The target was the excisionase from Bacilli, possibly just one domain of it.

Target sequence (its residues carry no prefix below): MKVILARTIELPQAWMAKDEAIVYFGYRLHKPLFQKLLKEFKEHKDYKDGYRLVTSNLPIINIQLFDKFLIWREKNKYKINK

Starting antibody Fv (H: for heavy, L: for light, each chain numbered sequentially): VH: EVQLVESGGGLVKPGGSLKLSCAASGFTFSEHYMSWVRQTPEKRLEWVAMIEMGGSSKYYPDSVKGRFTISRDNAKNTLYLQMSSLRSEDTAMYYCARNRMRALPYYWGQGTLVTVSS VL: DIQMTQSPASQSASLGESVTITCLASQTIKNRLAWYQQKPGKSPQLLIYAASLLADGVPSRFSGSGSGTKFSFKISSLQAEDFVSYYCQQMLEPPLTFGGGTKLEIK

Folding the sequences together gives this model.
Amino acid sequence: MKVILARTIELPQAWMAKDEAIVYFGYRLHKPLFQKLLKEFKEHKDYKDGYRLVTSNLPIINIQLFDKFLIWREKNKYKINK
Amino acid sequence: EVQLVESGGGLVKPGGSLKLSCAASGFTFSEHYMSWVRQTPEKRLEWVAMIEMGGSSKYYPDSVKGRFTISRDNAKNTLYLQMSSLRSEDTAMYYCARNRMRALPYYWGQGTLVTVSS
Amino acid sequence: DIQMTQSPASQSASLGESVTITCLASQTIKNRLAWYQQKPGKSPQLLIYAASLLADGVPSRFSGSGSGTKFSFKISSLQAEDFVSYYCQQMLEPPLTFGGGTKLEIK
């Protein structure tokens, strides 16, 4: 019997595949919102380096930069809505 | 600034019920997972409930499942914990918390004390 | 359920010393571990998430390391305000579970 070992890409601790990040940040039931946030993140002058394509089919997200982006967005959004 | 203010704690006999409330302000309440975390007299921290931002998914440990119900009213910026069939081991300070990410209580209220005693 | 075993339960140390606190998970939690500080009469405050990432505004004398099942939290150059309680928490999956805590006392 031949056993085929599947290998996952090992990422630095501060990086996570997009598909894992949607669960980690809690957006699995809110995919359109996650896509909107990700678009804003990719286009943000200060945080865009937190998004990388390892291959065309493997986007990865820097956990700390995405978290800081969400904090930044909350401060700016709440300030406007206040 | 994020503020979370718990209320509804008090003294209750075993088998009784209480409903805790947490008033939230200073953030967009409907965009965050929320938790209830309790601290026992022995200073152990125990997570007791979590609710996703839309309210459709709720999570409990086995110790409170079936007795406690978390809910939220996003129009009123309020989180709730309905507790029933209370036991002496439920005696604790109950904290409302706003999570970062899905599973990380980050902003905490001051707590409300629940004492379950004969 | 993932049990978190935190040690020691208490620790004495002097100002300027370093201390290390350990948490063991009953199964792998990858890097999904947080560390909290709790001052008397206050609610817990996040210090570290994802095993090693400092929360905003946390001094660099706090550090965390580990992955899988064994995690360490270190305070270098202890300050007077550091002699309080510390808790770990796994952040992988519900039910979310905490370590039993460590009370740090000044010698």

All structures and binding effects here were computed rather than measured, so they may be mistaken.

The first design, L:Leu54His in CDR-L2, was predicted to leave the complex about as stable as before. The leucine had only grazed the target's Gln64, while the histidine formed a backbone hydrogen bond to it. That bond brought no evident benefit, and the starting sequence remained the template.

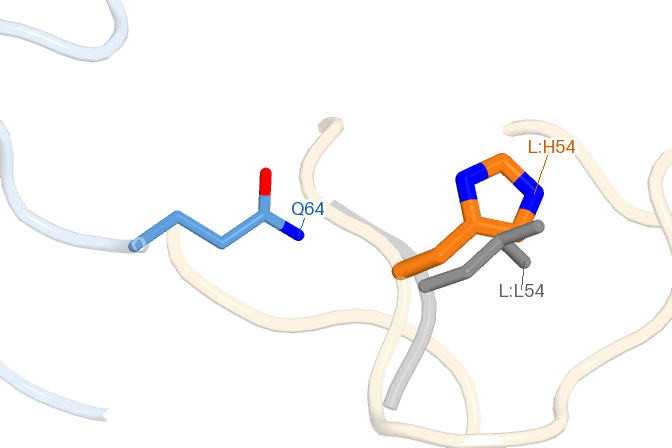
L:Leu54His beside Gln64, with the old side chain in gray, the new one in orange and the target in blue. Each close-up shows one of several predicted models, with close polar atoms joined by dashes; a bond that most other predictions lack is treated as absent in the text.

H:Arg100Ser in CDR-H3 was predicted to destabilize the complex severely. The arginine had formed a salt bridge with Asp67 on a target helix, and with serine the antibody could no longer be placed reliably. Serine is short and uncharged, so the loss of that pairing was the likely cause. The arginine stayed.

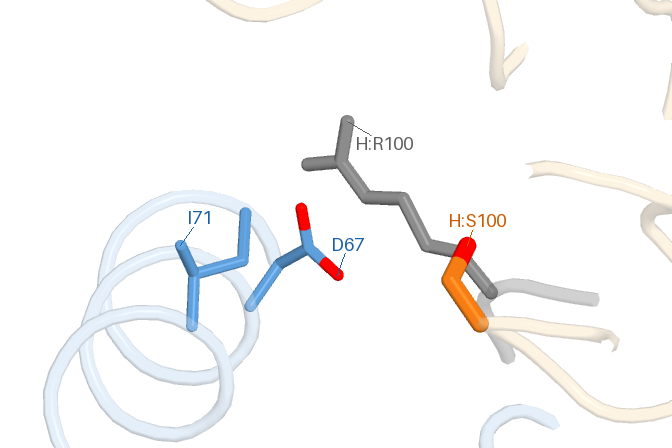
H:Arg100Ser with the target's Asp67 and Ile71.

With L:Ala51Val in CDR-L2, predicted stability hardly moved. Both residues merely brushed Gln13 in a target loop, so valine's extra methyl groups apparently found nothing useful to cover. The swap was not kept.

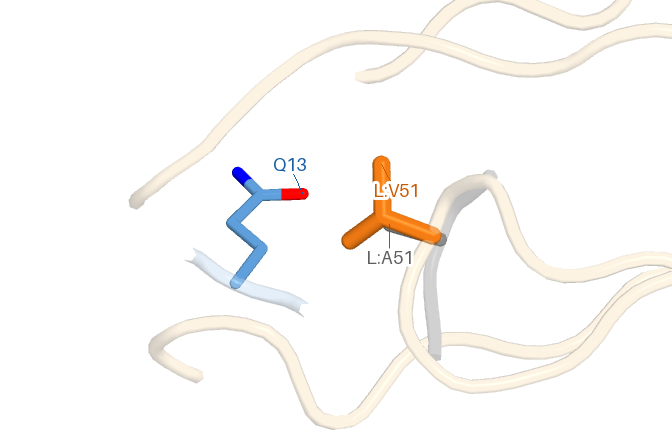
L:Ala51Val next to the target's Gln13.

The next design combined L:Arg32Phe in CDR-L1 with L:Ala50Thr in CDR-L2, and was predicted to have no real effect on stability. L:Arg32 had paired with Glu20 and rested against Tyr24. Phenylalanine gave up the salt bridge but lay against both Met16 and Tyr24. The threonine hydrogen-bonded to Tyr24, which alanine had scarcely reached, and L:Tyr49 gained a hydrogen bond to Asp67. Gains and losses may have cancelled, and neither swap was retained.

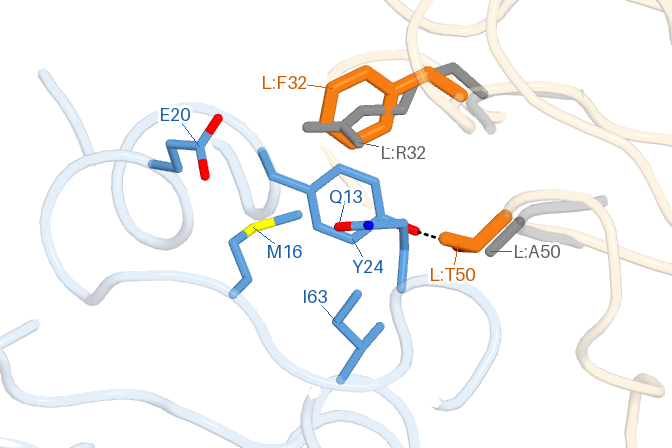
L:Arg32Phe and L:Ala50Thr with the target's Gln13, Met16, Glu20, Tyr24 and Ile63.

Pairing L:Arg32Leu with L:Leu53Lys in CDR-L2 was predicted to destabilize the complex. The original residues had engaged Glu20 and Tyr24 from L:Arg32, and Gln64 from L:Leu53, but the new design gave no dependable binding arrangement to inspect. Removing a charge at one site or adding one at the other could have been responsible, and both swaps were dropped.

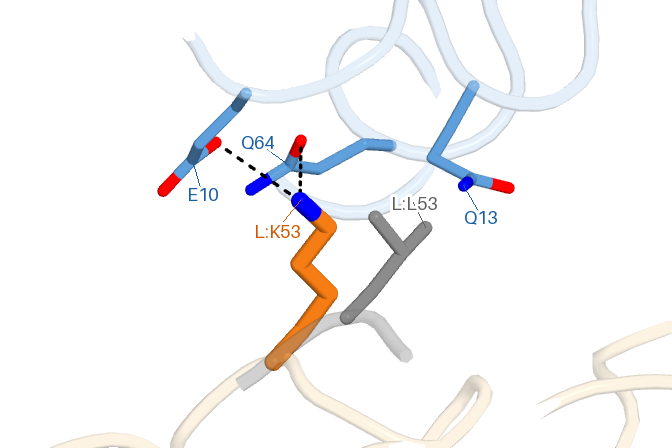
L:Leu53Lys with the target's Glu10, Gln13 and Gln64.

On its own, L:Arg32His came out essentially neutral for predicted stability. Histidine kept the contact with Tyr24 and lost the salt bridge to Glu20. This suggested that the bridge was dispensable when a flat side chain still lay against the tyrosine. The template was unchanged.

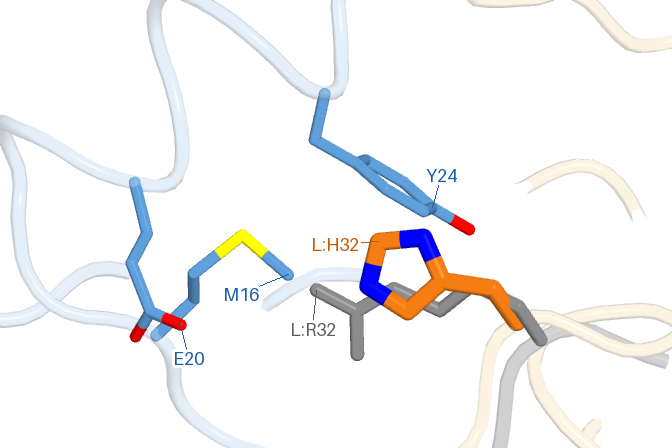
L:Arg32His with the target's Met16, Glu20 and Tyr24.

H:Gly26Leu in CDR-H1 was predicted neither to stabilize nor to destabilize the complex appreciably. Leucine, like glycine, only skimmed Tyr78, although H:Glu52 settled against His30 elsewhere. The position seemed too peripheral for added bulk to matter, and glycine stayed.

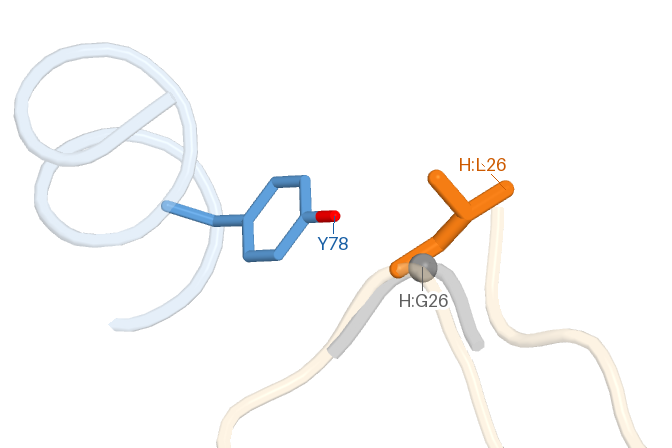
H:Gly26Leu near the target's Tyr78.

H:Phe27His, also in CDR-H1, was predicted to stabilize the complex. Phenylalanine had made only glancing contact with Glu74 and Tyr78, whereas histidine sat against Tyr78. Its neighbours engaged too: H:Thr28 leaned on Glu74 and hydrogen-bonded to it, and H:Glu31 hydrogen-bonded to Tyr78. A more polar residue may have let the whole loop fit this polar patch better. This design became the template.

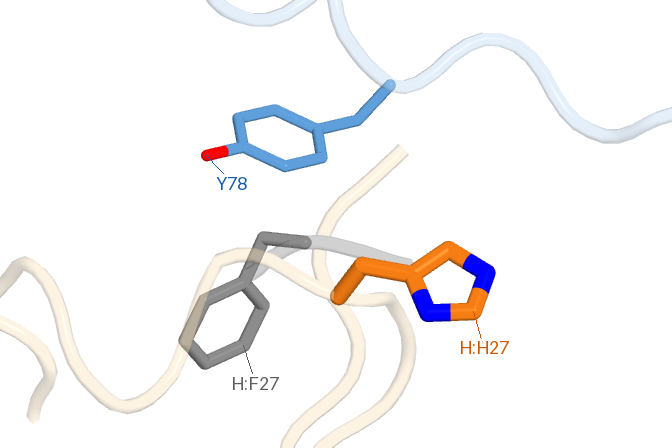
H:Phe27His with the target's Tyr78, the old binder overlaid on the new pose.

H:Met101Gly in CDR-H3 was predicted to stabilize the complex relative to that template. Methionine had pressed against Tyr24, Phe25 and Asp67, while glycine only lightly met the two aromatic residues. Meanwhile H:Arg100 came to rest against Asp67, and L:Leu54 gained a backbone hydrogen bond to Gln64. Removing the side chain may have relieved crowding or allowed a more suitable loop shape. The glycine was carried forward.

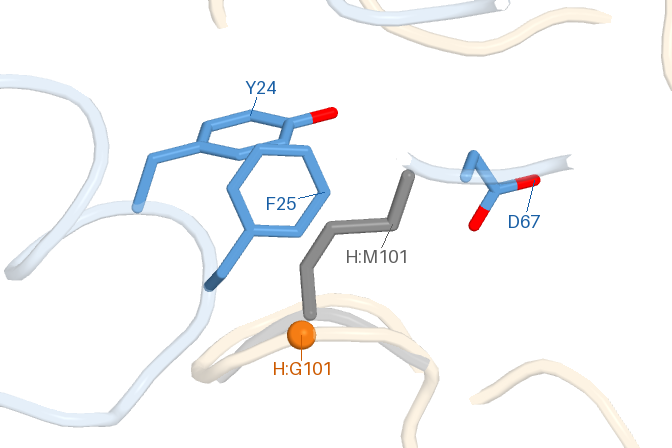
H:Met101Gly with the target's Tyr24, Phe25 and Asp67.

Predicted stability was much the same after H:His27Arg. In this comparison histidine only brushed Tyr78, and arginine made similarly faint contact with Asn81 and Lys82, while L:Gly66 lost a backbone hydrogen bond to Gln13. Since arginine served about as well, the earlier gain probably did not depend on a specific ring contact with Tyr78. Histidine remained in the template.

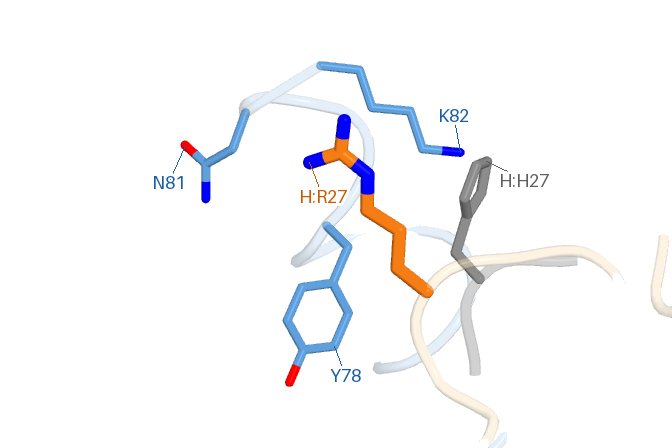
H:His27Arg with the target's Tyr78, Asn81 and Lys82.

L:Asn31Val in CDR-L1 was predicted to destabilize the complex. Asparagine had hydrogen-bonded to the backbone of Gln13, which valine's hydrocarbon side chain cannot do, and valine made no lasting contact. L:Ser52 picked up a hydrogen bond to Gln13, but L:Gly66 lost its own, and the salt bridge from L:Lys30 to Glu20 disappeared. The asparagine seemed to help position this part of the light chain, and it was retained.

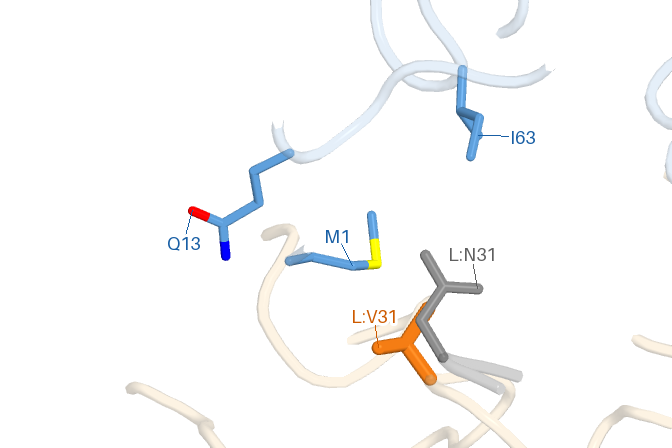
L:Asn31Val with the target's Met1, Gln13 and Ile63.

For L:Arg32Glu, the prediction was a strong destabilization of the complex. Arginine had lain against Tyr24 in the template, and with glutamate no trustworthy pose emerged. A plausible reason was repulsion from nearby Glu20, which would explain why histidine had been tolerated here and an acid was not. The swap was discarded.

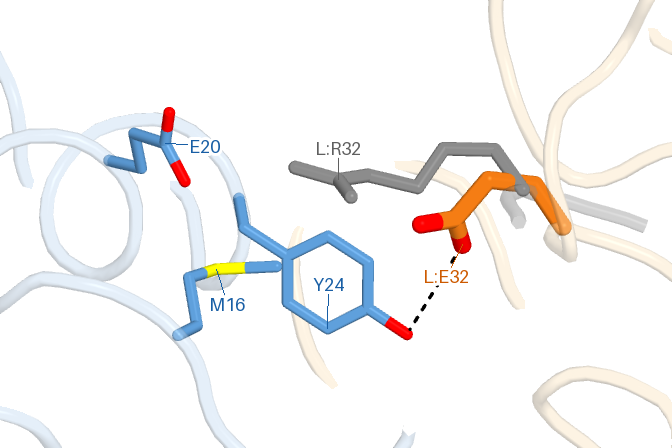
L:Arg32Glu with the target's Met16, Glu20 and Tyr24.

Together, H:Arg102Pro and H:Tyr106Lys in CDR-H3 were predicted to stabilize the complex. H:Arg102 had shared a main-chain hydrogen bond with Tyr24, whereas proline, which has no backbone NH to donate, nestled against Gly26. H:Tyr106 had made no persistent contact, but lysine formed a salt bridge with Asp67. H:Arg100 also shifted its packing from Asp67 to Phe25 and Leu70. A stiffer loop, the added charge pair or both could have helped, as the swaps were not tried separately. Both entered the template.

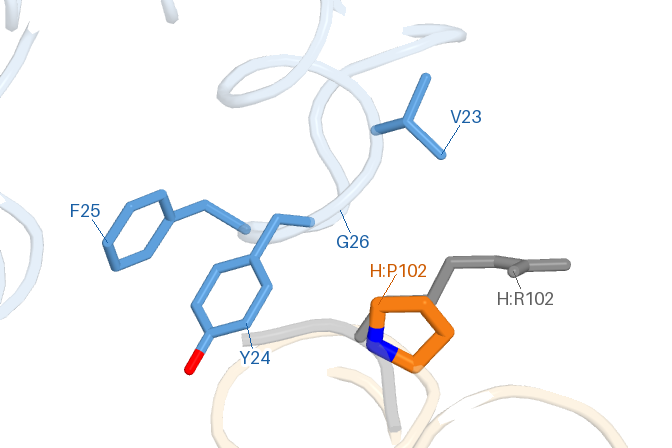
H:Arg102Pro with the target's Val23, Tyr24, Phe25 and Gly26.

H:Met53Phe in CDR-H2 made little difference to predicted stability. Phenylalanine covered Tyr27 and His30 just as methionine had, so either large nonpolar side chain seemed to suit this target loop. Elsewhere, L:Leu53 gained contact with Ala14 and H:His27 lost its packing against Tyr78. Methionine stayed.

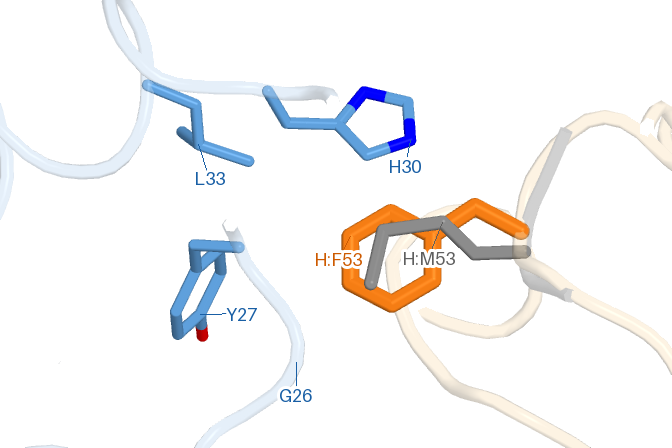
H:Met53Phe with the target's Gly26, Tyr27, His30 and Leu33.

L:Leu53Met in CDR-L2 was predicted to leave the complex about as stable as the template. Leucine had sat against Ile63 and Gln64, and methionine kept Gln64 while exchanging Ile63 for Ala14. This looked like an even trade between similar hydrophobic residues, and it was not adopted.

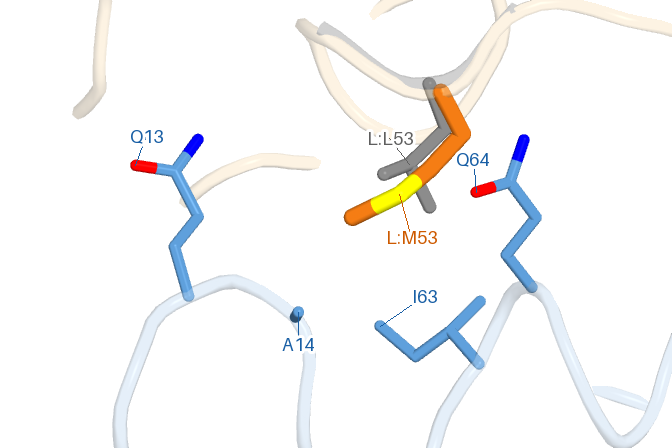
L:Leu53Met with the target's Gln13, Ala14, Ile63 and Gln64.

Swapping in H:Ser56His in CDR-H2 produced no notable change in predicted stability. Serine had been just within reach of Leu29, and histidine held no consistent contact. With so little at stake on this edge of the interface, the template kept its serine.

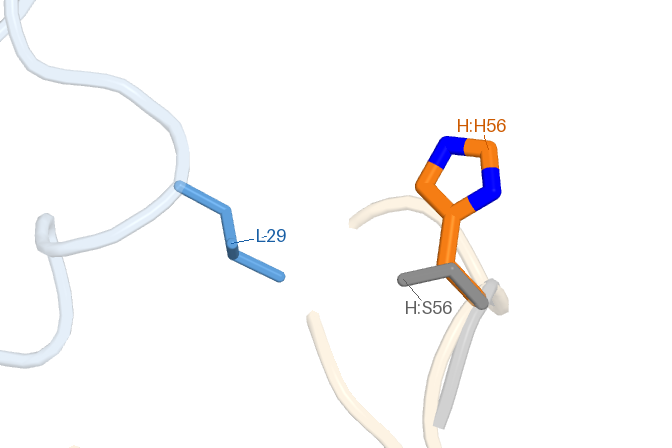
H:Ser56His near the target's Leu29.

H:Gly101Ser in CDR-H3 was predicted to destabilize the complex. Glycine had lightly met Tyr24, Phe25 and Gly26, and serine still grazed the first two. New packing even appeared, from H:Glu31 to Leu33, H:Arg100 to Asp67 and L:Leu53 to Ala14, so the contacts did not explain the loss. Since both methionine and serine fared worse than glycine, the loop may have needed glycine's backbone freedom or its lack of a side chain. Glycine was kept.

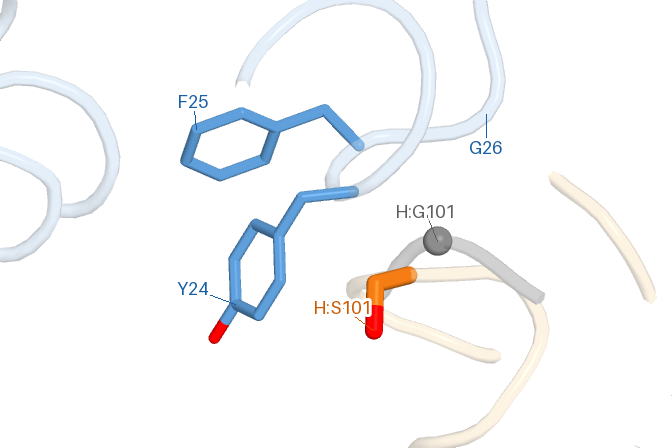
H:Gly101Ser with the target's Tyr24, Phe25 and Gly26.

The best design overall carried H:Phe27His, H:Met101Gly, H:Arg102Pro and H:Tyr106Lys, with the light chain unchanged. It was predicted to form a far more stable complex than the starting antibody, although confidence in its modelled interface was only moderate.

Final sequence: VH: EVQLVESGGGLVKPGGSLKLSCAASGHTFSEHYMSWVRQTPEKRLEWVAMIEMGGSSKYYPDSVKGRFTISRDNAKNTLYLQMSSLRSEDTAMYYCARNRGPALPKYWGQGTLVTVSS VL: DIQMTQSPASQSASLGESVTITCLASQTIKNRLAWYQQKPGKSPQLLIYAASLLADGVPSRFSGSGSGTKFSFKISSLQAEDFVSYYCQQMLEPPLTFGGGTKLEIK

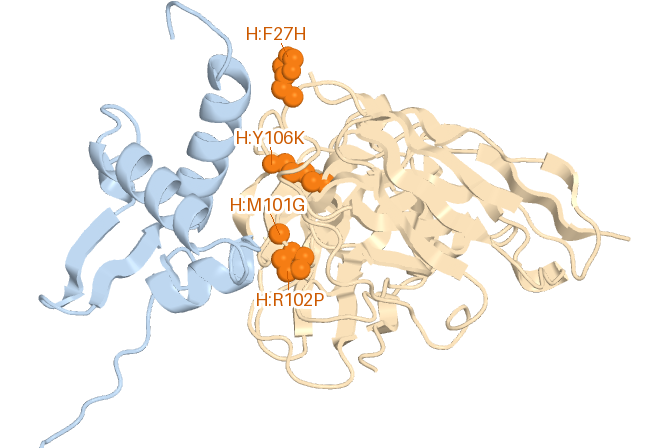
The whole final complex, with the target in pale blue, the binder in pale orange and side chains that differ from the start as orange spheres.

Taken together, the predictions favored positive charge facing the target's acidic helical residues, above all Asp67. H:Arg100 and H:Lys106 both paired with it, and the arginine also lay against Phe25 and Leu70. H:Arg98 paired with Glu74, while H:Glu31 and L:Asp56 met the basic Lys77 and Lys68, though those positions were never varied. Across Tyr24 to Gly26, the preferred CDR-H3 had glycine at H:101, followed by a proline that arrived together with H:Lys106.

Around that core, the models favored a polar residue such as histidine or arginine at H:27, near Tyr78, and asparagine at L:31 to hydrogen-bond with the Gln13 backbone. A flat, nonacidic side chain suited L:32 against Tyr24. Hydrophobic residues served at H:53 against Tyr27 and His30, and at L:53 against Gln64.

The predictions argued against cutting H:Arg100 down to serine, putting an acid at L:32 near Glu20, replacing L:Asn31 with valine, combining leucine at L:32 with lysine at L:53, or giving H:101 a side chain, even one as small as serine's. Extra bulk at lightly touching positions such as H:26, H:56 and L:51 offered no predicted gain.